Small changes on a minibinder against a Caulobacter DUF6883 domain

The target is a DUF6883 domain-containing protein from Caulobacter, and the sequence shown may be one domain of it. The binder is a 64-residue minibinder. Every structure and every binding outcome described here is computed; none has been measured in a laboratory.

Target sequence: MKLPGGESVQIDPRKLVDYALSPTHPVGKHKARLFASRLGLTQADAPALEAALRIAAASQDATLIKSDAWGQRWQIDFMFQFGALSAMITSGWIVPADGSAVRLTSVFIARDPG

Starting binder sequence: SFMAFFERLSIEGDFSEEEIKRLIRLVLPEPGPTKEALWSGIKIEFDDFPPEKLELMRRVLEAQ

Predicted complex (target, then binder):
């Protein structure tokens, strides 16, 4: 199953640069540490992560997590290779009920299964 | 862990007021983010949430 509208998603670059890849954001730094340790990926590499997210949204199998009056929430897990390193990425997406563009909600290095 | 639960909630997007209260109460008194720091993460992680859920999270956090 593919993400509906996944070929034209919106990704707020501030969620990457100022949060998920930020070594100084008080919560985001915990995401950033894993991106750095597992992939060697830092704030300067945000465009590479954004490009990978756009490709994943357009091409990868996606899982519908929830549907309600606000829209549909989908999850995409994909293997991201950055240089010689790779890691599984989990990304969250919202397909808004009002028909506006699909947007990235969350991104992080996938947690171990347990 | 706090980050694993926080990230799971951001993906699933549907939880009760009681679950929000439990999350906040379990994480604030331990080594981890302060109230202000936690709110800064909530605003970014859950910015696509319905406004009433964001307001609920804010009110519960301020009451702790």
């Amino acid at each position: 199953m593919k993400l509906p509208g996944g070929e034209s998603v919106q990704i707020d670059p501030r969620k990457l640069v100022d949060y998920a890849l930020s070594p100084t954001h008080p919560v985001g730094k915990h995401k950033a540490r894993l991106f750095a340790s597992r992939l060697g990926l830092t704030q300067a590499d945000a465009p590479a992560l954004e490009a990978a997210l756009r490709i994943a949204a357009a091409s990868q199998d996606a899982t519908l997590i929830k549907s309600d009056a606000w829209g549909q929430r989908w999850q995409i897990d994909f293997m991201f290779q950055f240089g010689a390193l790779s890691a599984m990425i989990t990304s969250g997406w919202i397909v808004p009920a009002d028909g506006s563009a699909v947007r990235l909600t969350s991104v992080f290095i996938a947690r171990d299964p347990g | 862990s706090f980050m694993a639960f926080f990230e799971r909630l951001s993906i699933e997007g549907d939880f009760s007021e009681e679950e929000i209260k439990r999350l906040i109460r379990l994480v604030l008194p331990e080594p981890g983010p302060t109230k202000e720091a936690l709110w800064s993460g909530i605003k970014i992680e859950f910015d696509d949430f319905p406004p009433e859920k964001l307001e609920l999270m804010r009110r519960v956090l301020e009451a702790q």

In its modelled pose, the starting binder lies across a target surface with many positive side chains, among them K15, K31, K66, R73 and R111, interspersed with greasy or aromatic ones such as Y19, W70 and F108. In the binder's first helix, M3 rests against target V27, H30 and K31, while E7 pairs with R111. In its third helix, I44 sits among K15, Y19 and H25, and E45 reaches Y19, S106 and K31. In the loop that follows, D47 pairs with K15, D48 touches I94 and T105, F49 lies against R73, and P50 covers W70.

Begin with D14, in the loop after the binder's first helix, where it forms a salt bridge with target K66. If we introduce D14V, should we expect the binder to improve? Yes, improvement is predicted, and D14V enters the working design. V14 itself makes no lasting contact with the target. Instead the whole pose shifts: binder E18 now pairs with R73, R22 lies along R73, and P29 meets R111, while F49 leaves R73. The likely reason is that these new contacts outweigh the lost salt bridge.

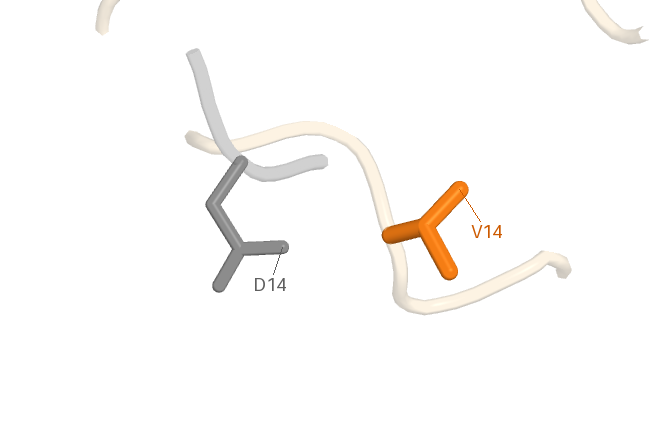
D14V, with the old binder laid onto the new pose, the old side chain gray and the new one orange; target residues would be blue, but none is close enough to be drawn. Throughout, dashed lines are the polar contacts of just the one model drawn; some don't hold up in repeat predictions, and the text doesn't count them.

E19 sits in the binder's second helix, and in the working design it forms a salt bridge with target K66. What is the verdict on E19L? Detrimental, by prediction, so E19 stays. L19 only grazes R73. D48 picks up a salt bridge with R73, but E18 loses its own, and R22 and P29 also lose their contacts. A plausible reason is that leucine has no charge to offer K66.

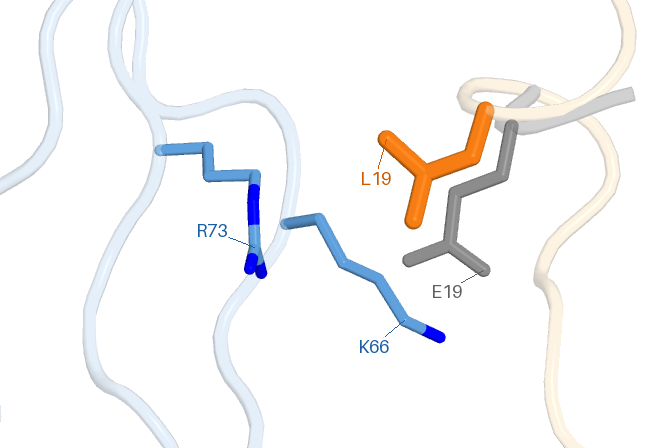
E19L, shown with target residues K66 and R73.

One helical turn along, R22 lies against target R73 even though both are positively charged. R22K: keep or toss, binding-wise? Toss; predicted binding worsens, and the working design keeps R22. K22 makes no lasting contact, E18 loses its salt bridge with R73, and R25 moves off F108. Charge is conserved, so charge alone cannot be what matters. Perhaps arginine's broad, flat end group lies against R73 in a way that lysine's slimmer tip does not.

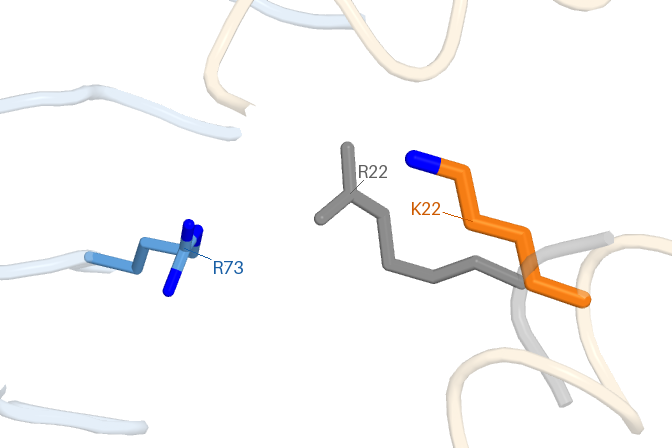
R22K, shown with target residue R73.

E45, in the third helix, hydrogen-bonds to target Y19, lies against it, and forms a salt bridge with K31. Explain whether the E45Y variant gains or loses affinity for the target compared with the working design. It is predicted to lose affinity, and by a large margin, so E45 stays. The model finds no placement for the variant that can be trusted, so its contacts can't be read. What can be said is that tyrosine is bulkier and lacks the negative charge that pairs with K31, which probably counts against it.

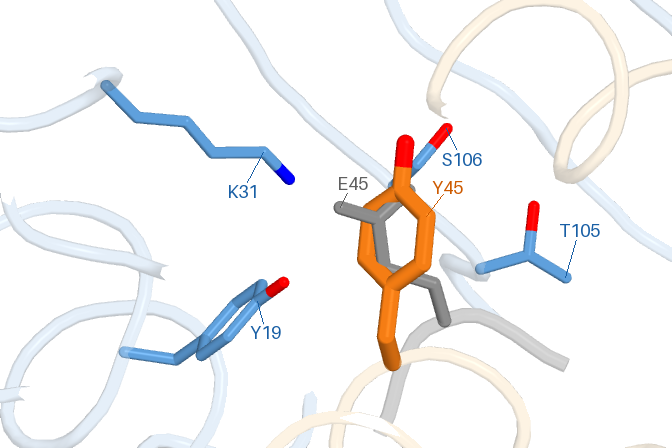
E45Y, shown with target residues Y19, K31, T105 and S106.

Return to R22, still resting along target R73, and remove its positive charge while keeping a polar side chain. Would the binder bind better or worse after R22Q? Worse, according to the prediction, and R22 is retained. Q22 does gain a hydrogen bond to R73, and D48 gains a salt bridge with the same residue. Yet E18 loses its salt bridge there, and P29 leaves R111. Relieving the like-charge pair does not pay, perhaps because the shorter glutamine offers less surface and the neighbouring contacts are disturbed.

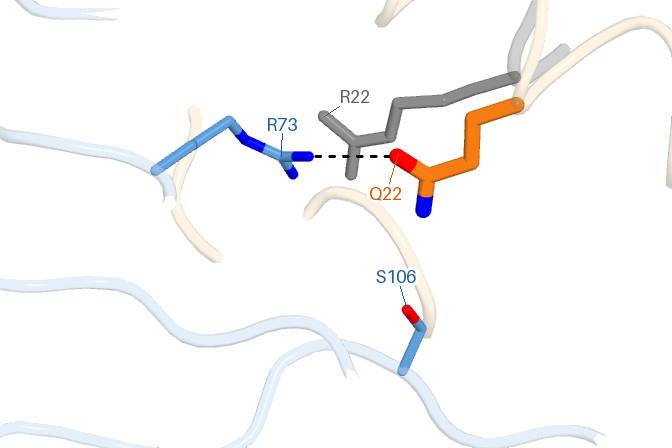
R22Q, shown with target residues R73 and S106.

A37 is a small residue in the third helix that touches target P26. If we introduce A37D, should the binder be expected to improve? Yes, a gain is predicted, and A37D joins D14V in the working design. D37 still touches P26, and the only other difference noted is that P29 loses its contact with R111. Nothing in these contacts explains the gain, so the result is better remembered than rationalized.

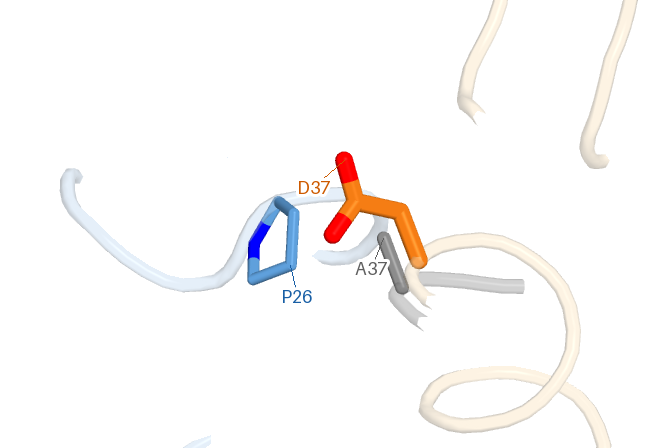
A37D, shown with target residue P26.

Now that the working design has changed, test its first loop again. V14 has no lasting contact with the target, and V14D would restore the original aspartate. The verdict? Detrimental, as modelled, so V14 stays. D14 does not recover its former salt bridge with K66; like valine, it touches nothing for long. The contacts offer no explanation, but the result agrees with the earlier D14V comparison: valine is preferred here in both backgrounds.

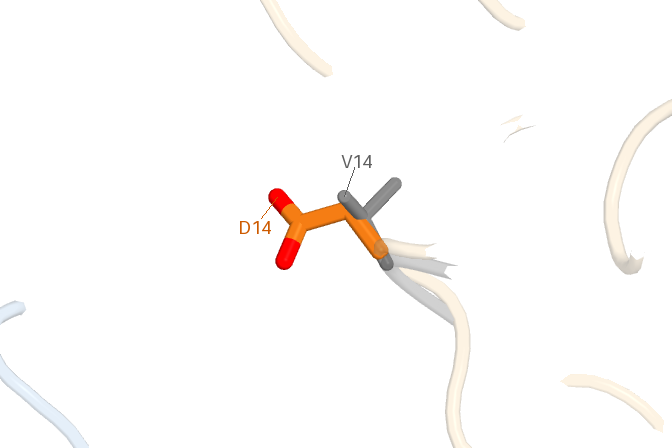
V14D, with no target residue close enough to be drawn.

E52 lies in the binder's fourth helix, where it just brushes target W70. E52D keeps the negative charge on a shorter side chain: keep or toss? Either; predicted binding is essentially unaffected, and the working design is left as it was. D52 loses even the light touch on W70. That so little changes suggests the contact contributed little to begin with.

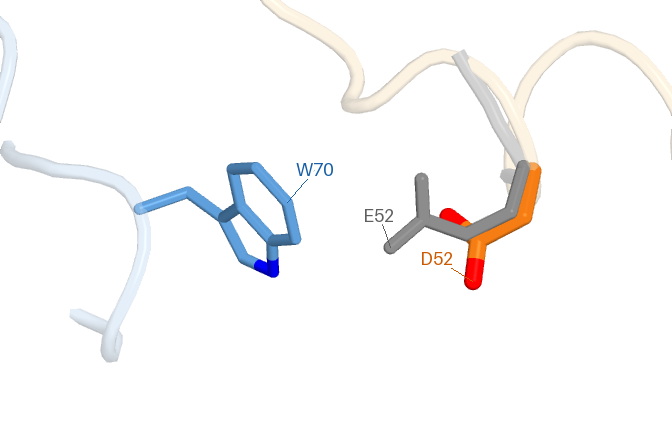
E52D, shown with target residue W70.

F49 sits in the loop after the third helix. It lay against R73 in the starting design but has no lasting target contact now. Does the F49V variant gain or lose affinity compared with the working design? It is expected to lose affinity, and F49 is kept. V49 lightly touches R73 and D48 gains a salt bridge with that residue, but E19 no longer rests against K66. Valine is smaller and not aromatic, so the phenylalanine may be helping to hold the loop in shape, though the contacts cannot confirm this.

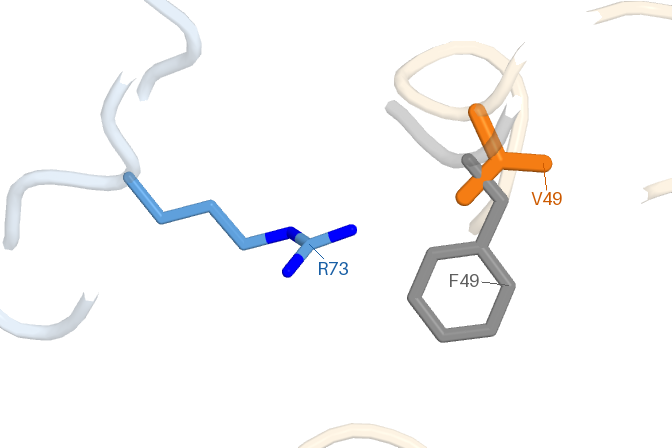
F49V, shown with target residue R73.

P33, in the loop between the second and third helices, lightly touches target V27. Would the binder bind better or worse after P33L? Better, the model predicts, so P33L is added to D14V and A37D in the working design. L33 makes light contact with both P26 and V27. The larger difference is next door, where E30 gains a salt bridge with K29 and a hydrogen bond to H30, and rests against H30 as well. A likely reading is that replacing the rigid proline lets the loop settle where E30 can reach these partners.

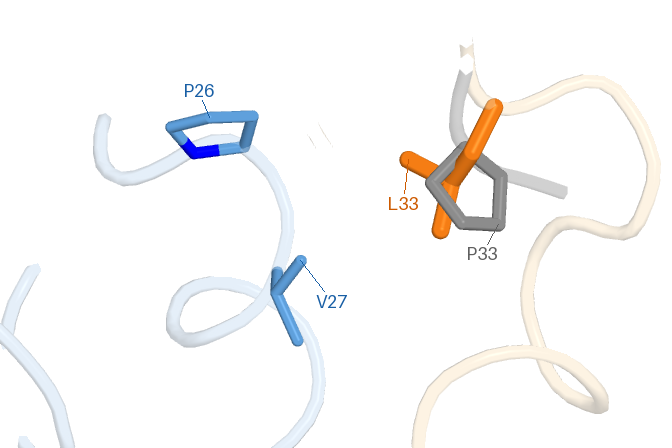
P33L, shown with target residues P26 and V27.

S10, in the first helix, hydrogen-bonded to target S106 in the starting design, but it has no lasting contact in the working one. If we introduce S10A, is an improvement expected? No, and no meaningful change either way; the working design stands. A10 also makes no lasting contact. D48 gains a salt bridge with R73, yet predicted binding does not follow. With no contact at position 10 to lose, removing a hydroxyl group would be expected to matter little.

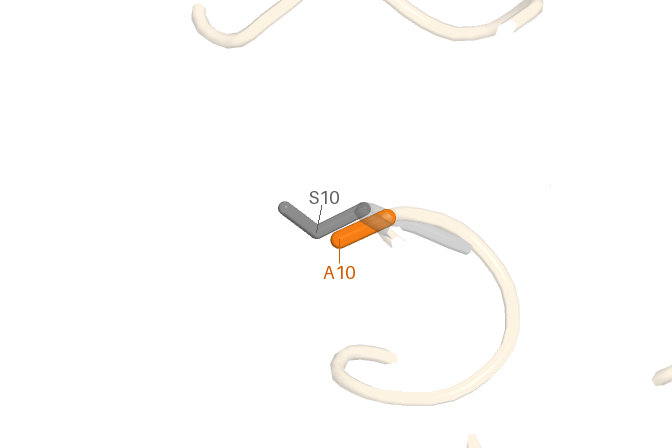
S10A, with no target residue close enough to be drawn.

P29 starts the loop after the second helix and rests against target H30. How should P29N be judged? Strongly detrimental, by prediction, so P29 stays. N29 still rests against H30, and L33 even gains contact with P26, so the listed contacts do not account for so large a drop. One possibility is that proline's rigidity holds this loop in a useful shape, which the more flexible asparagine gives up.

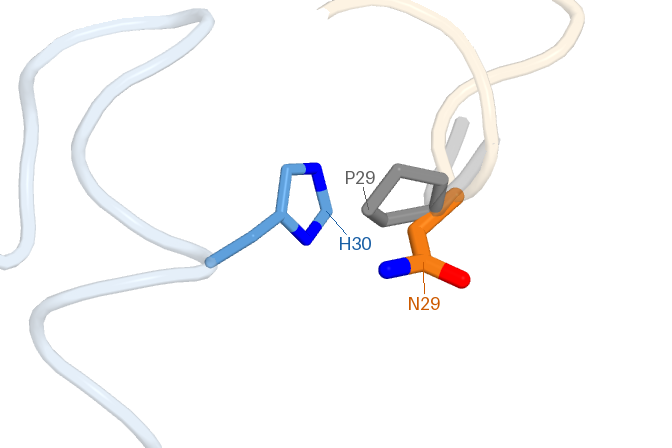
P29N, shown with target residue H30.

R22 is still stretched along target R73. A large aromatic side chain could cover more surface, so consider R22W: keep or toss? Toss; predicted binding worsens greatly, and R22 remains. W22 turns to Q75, S106 and F108, while S16 gains contact with K66 and D48 a salt bridge with R73. More contacts do not mean tighter predicted binding here. Perhaps the bulky, rigid tryptophan fits only by giving up the arginine's place along R73.

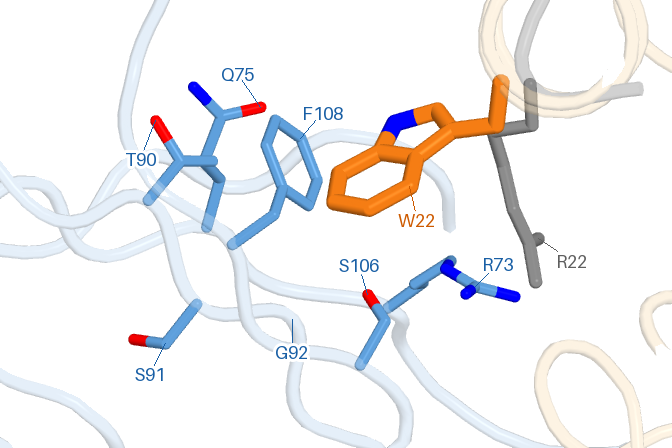
R22W, shown with target residues R73, Q75, T90, S91, G92, S106 and F108.

D47, in the loop after the third helix, forms salt bridges with target K15 and R103, and its backbone hydrogen-bonds to R103. Explain whether D47S gains or loses affinity compared with the working design. It is predicted to lose affinity, so D47 is kept. S47 manages a hydrogen bond to K15, but the contacts with R103 are gone, and so is the backbone hydrogen bond from I44 to K15. Serine is polar but uncharged, and probably cannot replace an acid between two positive residues.

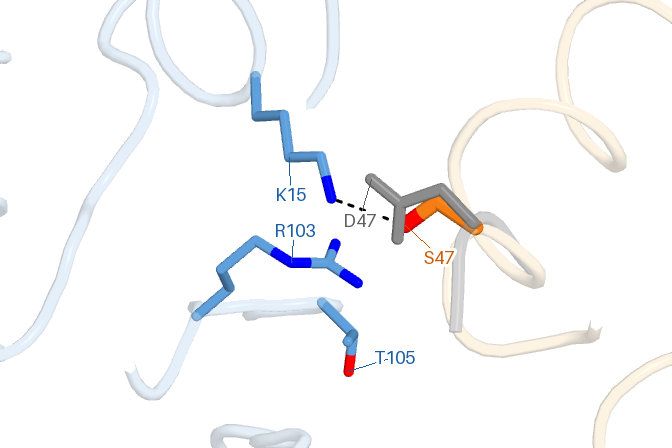
D47S, shown with target residues K15, R103 and T105.

V27 lies in the second helix and has no lasting contact with the target. Would the binder bind better or worse after V27G? Much worse, the model suggests, and V27 stays. G27 touches nothing either, so the interface does not show why. Glycine is flexible and tends to weaken helices, so the damage may lie within the binder itself.

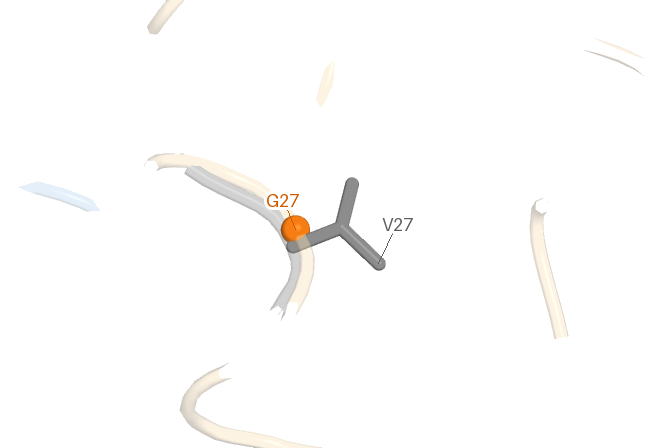
V27G, with no target residue close enough to be drawn.

Finally, revisit E19, which both rests against target K66 and forms a salt bridge with it. If we introduce E19Y, should the binder improve? No, a steep decline is predicted, and E19 is retained. Y19 of the binder has plenty to touch: it rests against K66 and R73 and hydrogen-bonds to D68, while D48 gains a salt bridge with R73. What it lacks, as leucine did, is a negative charge for K66, and that is the likeliest common thread.

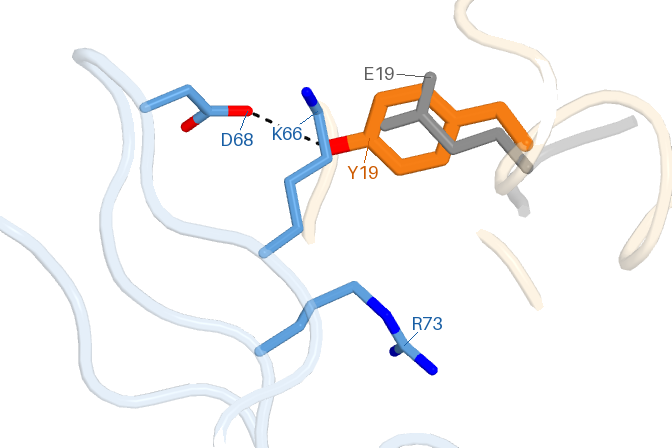
E19Y, shown with target residues K66, D68 and R73.

The best design overall is therefore the starting binder with D14V + A37D + P33L, and it is predicted to bind far better than the start.

Final binder sequence: SFMAFFERLSIEGVFSEEEIKRLIRLVLPEPGLTKEDLWSGIKIEFDDFPPEKLELMRRVLEAQ

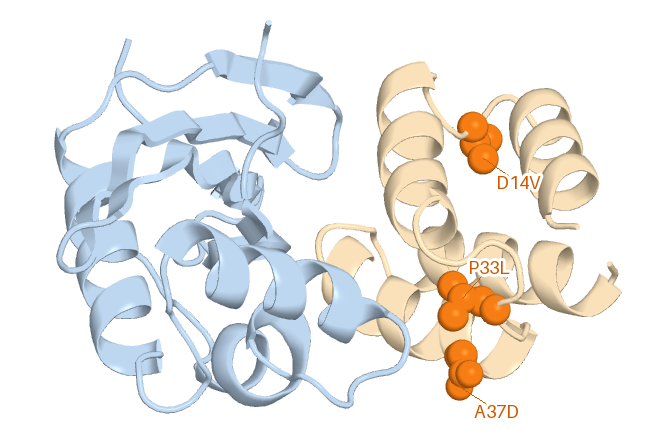
The whole final complex, with the target in pale blue, the binder in pale orange, and the side chains that differ from the start as orange spheres.

What does this target want from a binder? Above all, the predictions favor acids opposite its positive side chains. E19 faces K66, and neither leucine nor tyrosine replaces it. D47 sits between K15 and R103, where serine falls short. E45 serves Y19 and K31, and tyrosine fares badly there. E18 with R73, and E30 with K29 and H30, fit the same pattern, though neither was varied directly.

Charge matching is not the whole story. At position 22, arginine is favored over lysine, glutamine and tryptophan despite facing another arginine. Nor is an extra salt bridge a reliable sign: the one between D48 and R73 appears in several variants, none of them predicted to improve.

I44, among K15, Y19 and H25, and P50, against W70, supply greasy contact in the final model, but no replacement was tried at either. The predictions also favor keeping P29, V27 and F49, whose value may lie in the binder's own shape. They favor valine at 14, aspartate at 37 and leucine at 33, though only the last comes with new contacts nearby that suggest a reason. Positions 10 and 52 tolerate the small changes tried. The things to avoid, on this evidence, are neutral replacements for the acids at 19, 45 and 47, glycine in the second helix at 27, and bulk at 22 added merely to touch more of the target.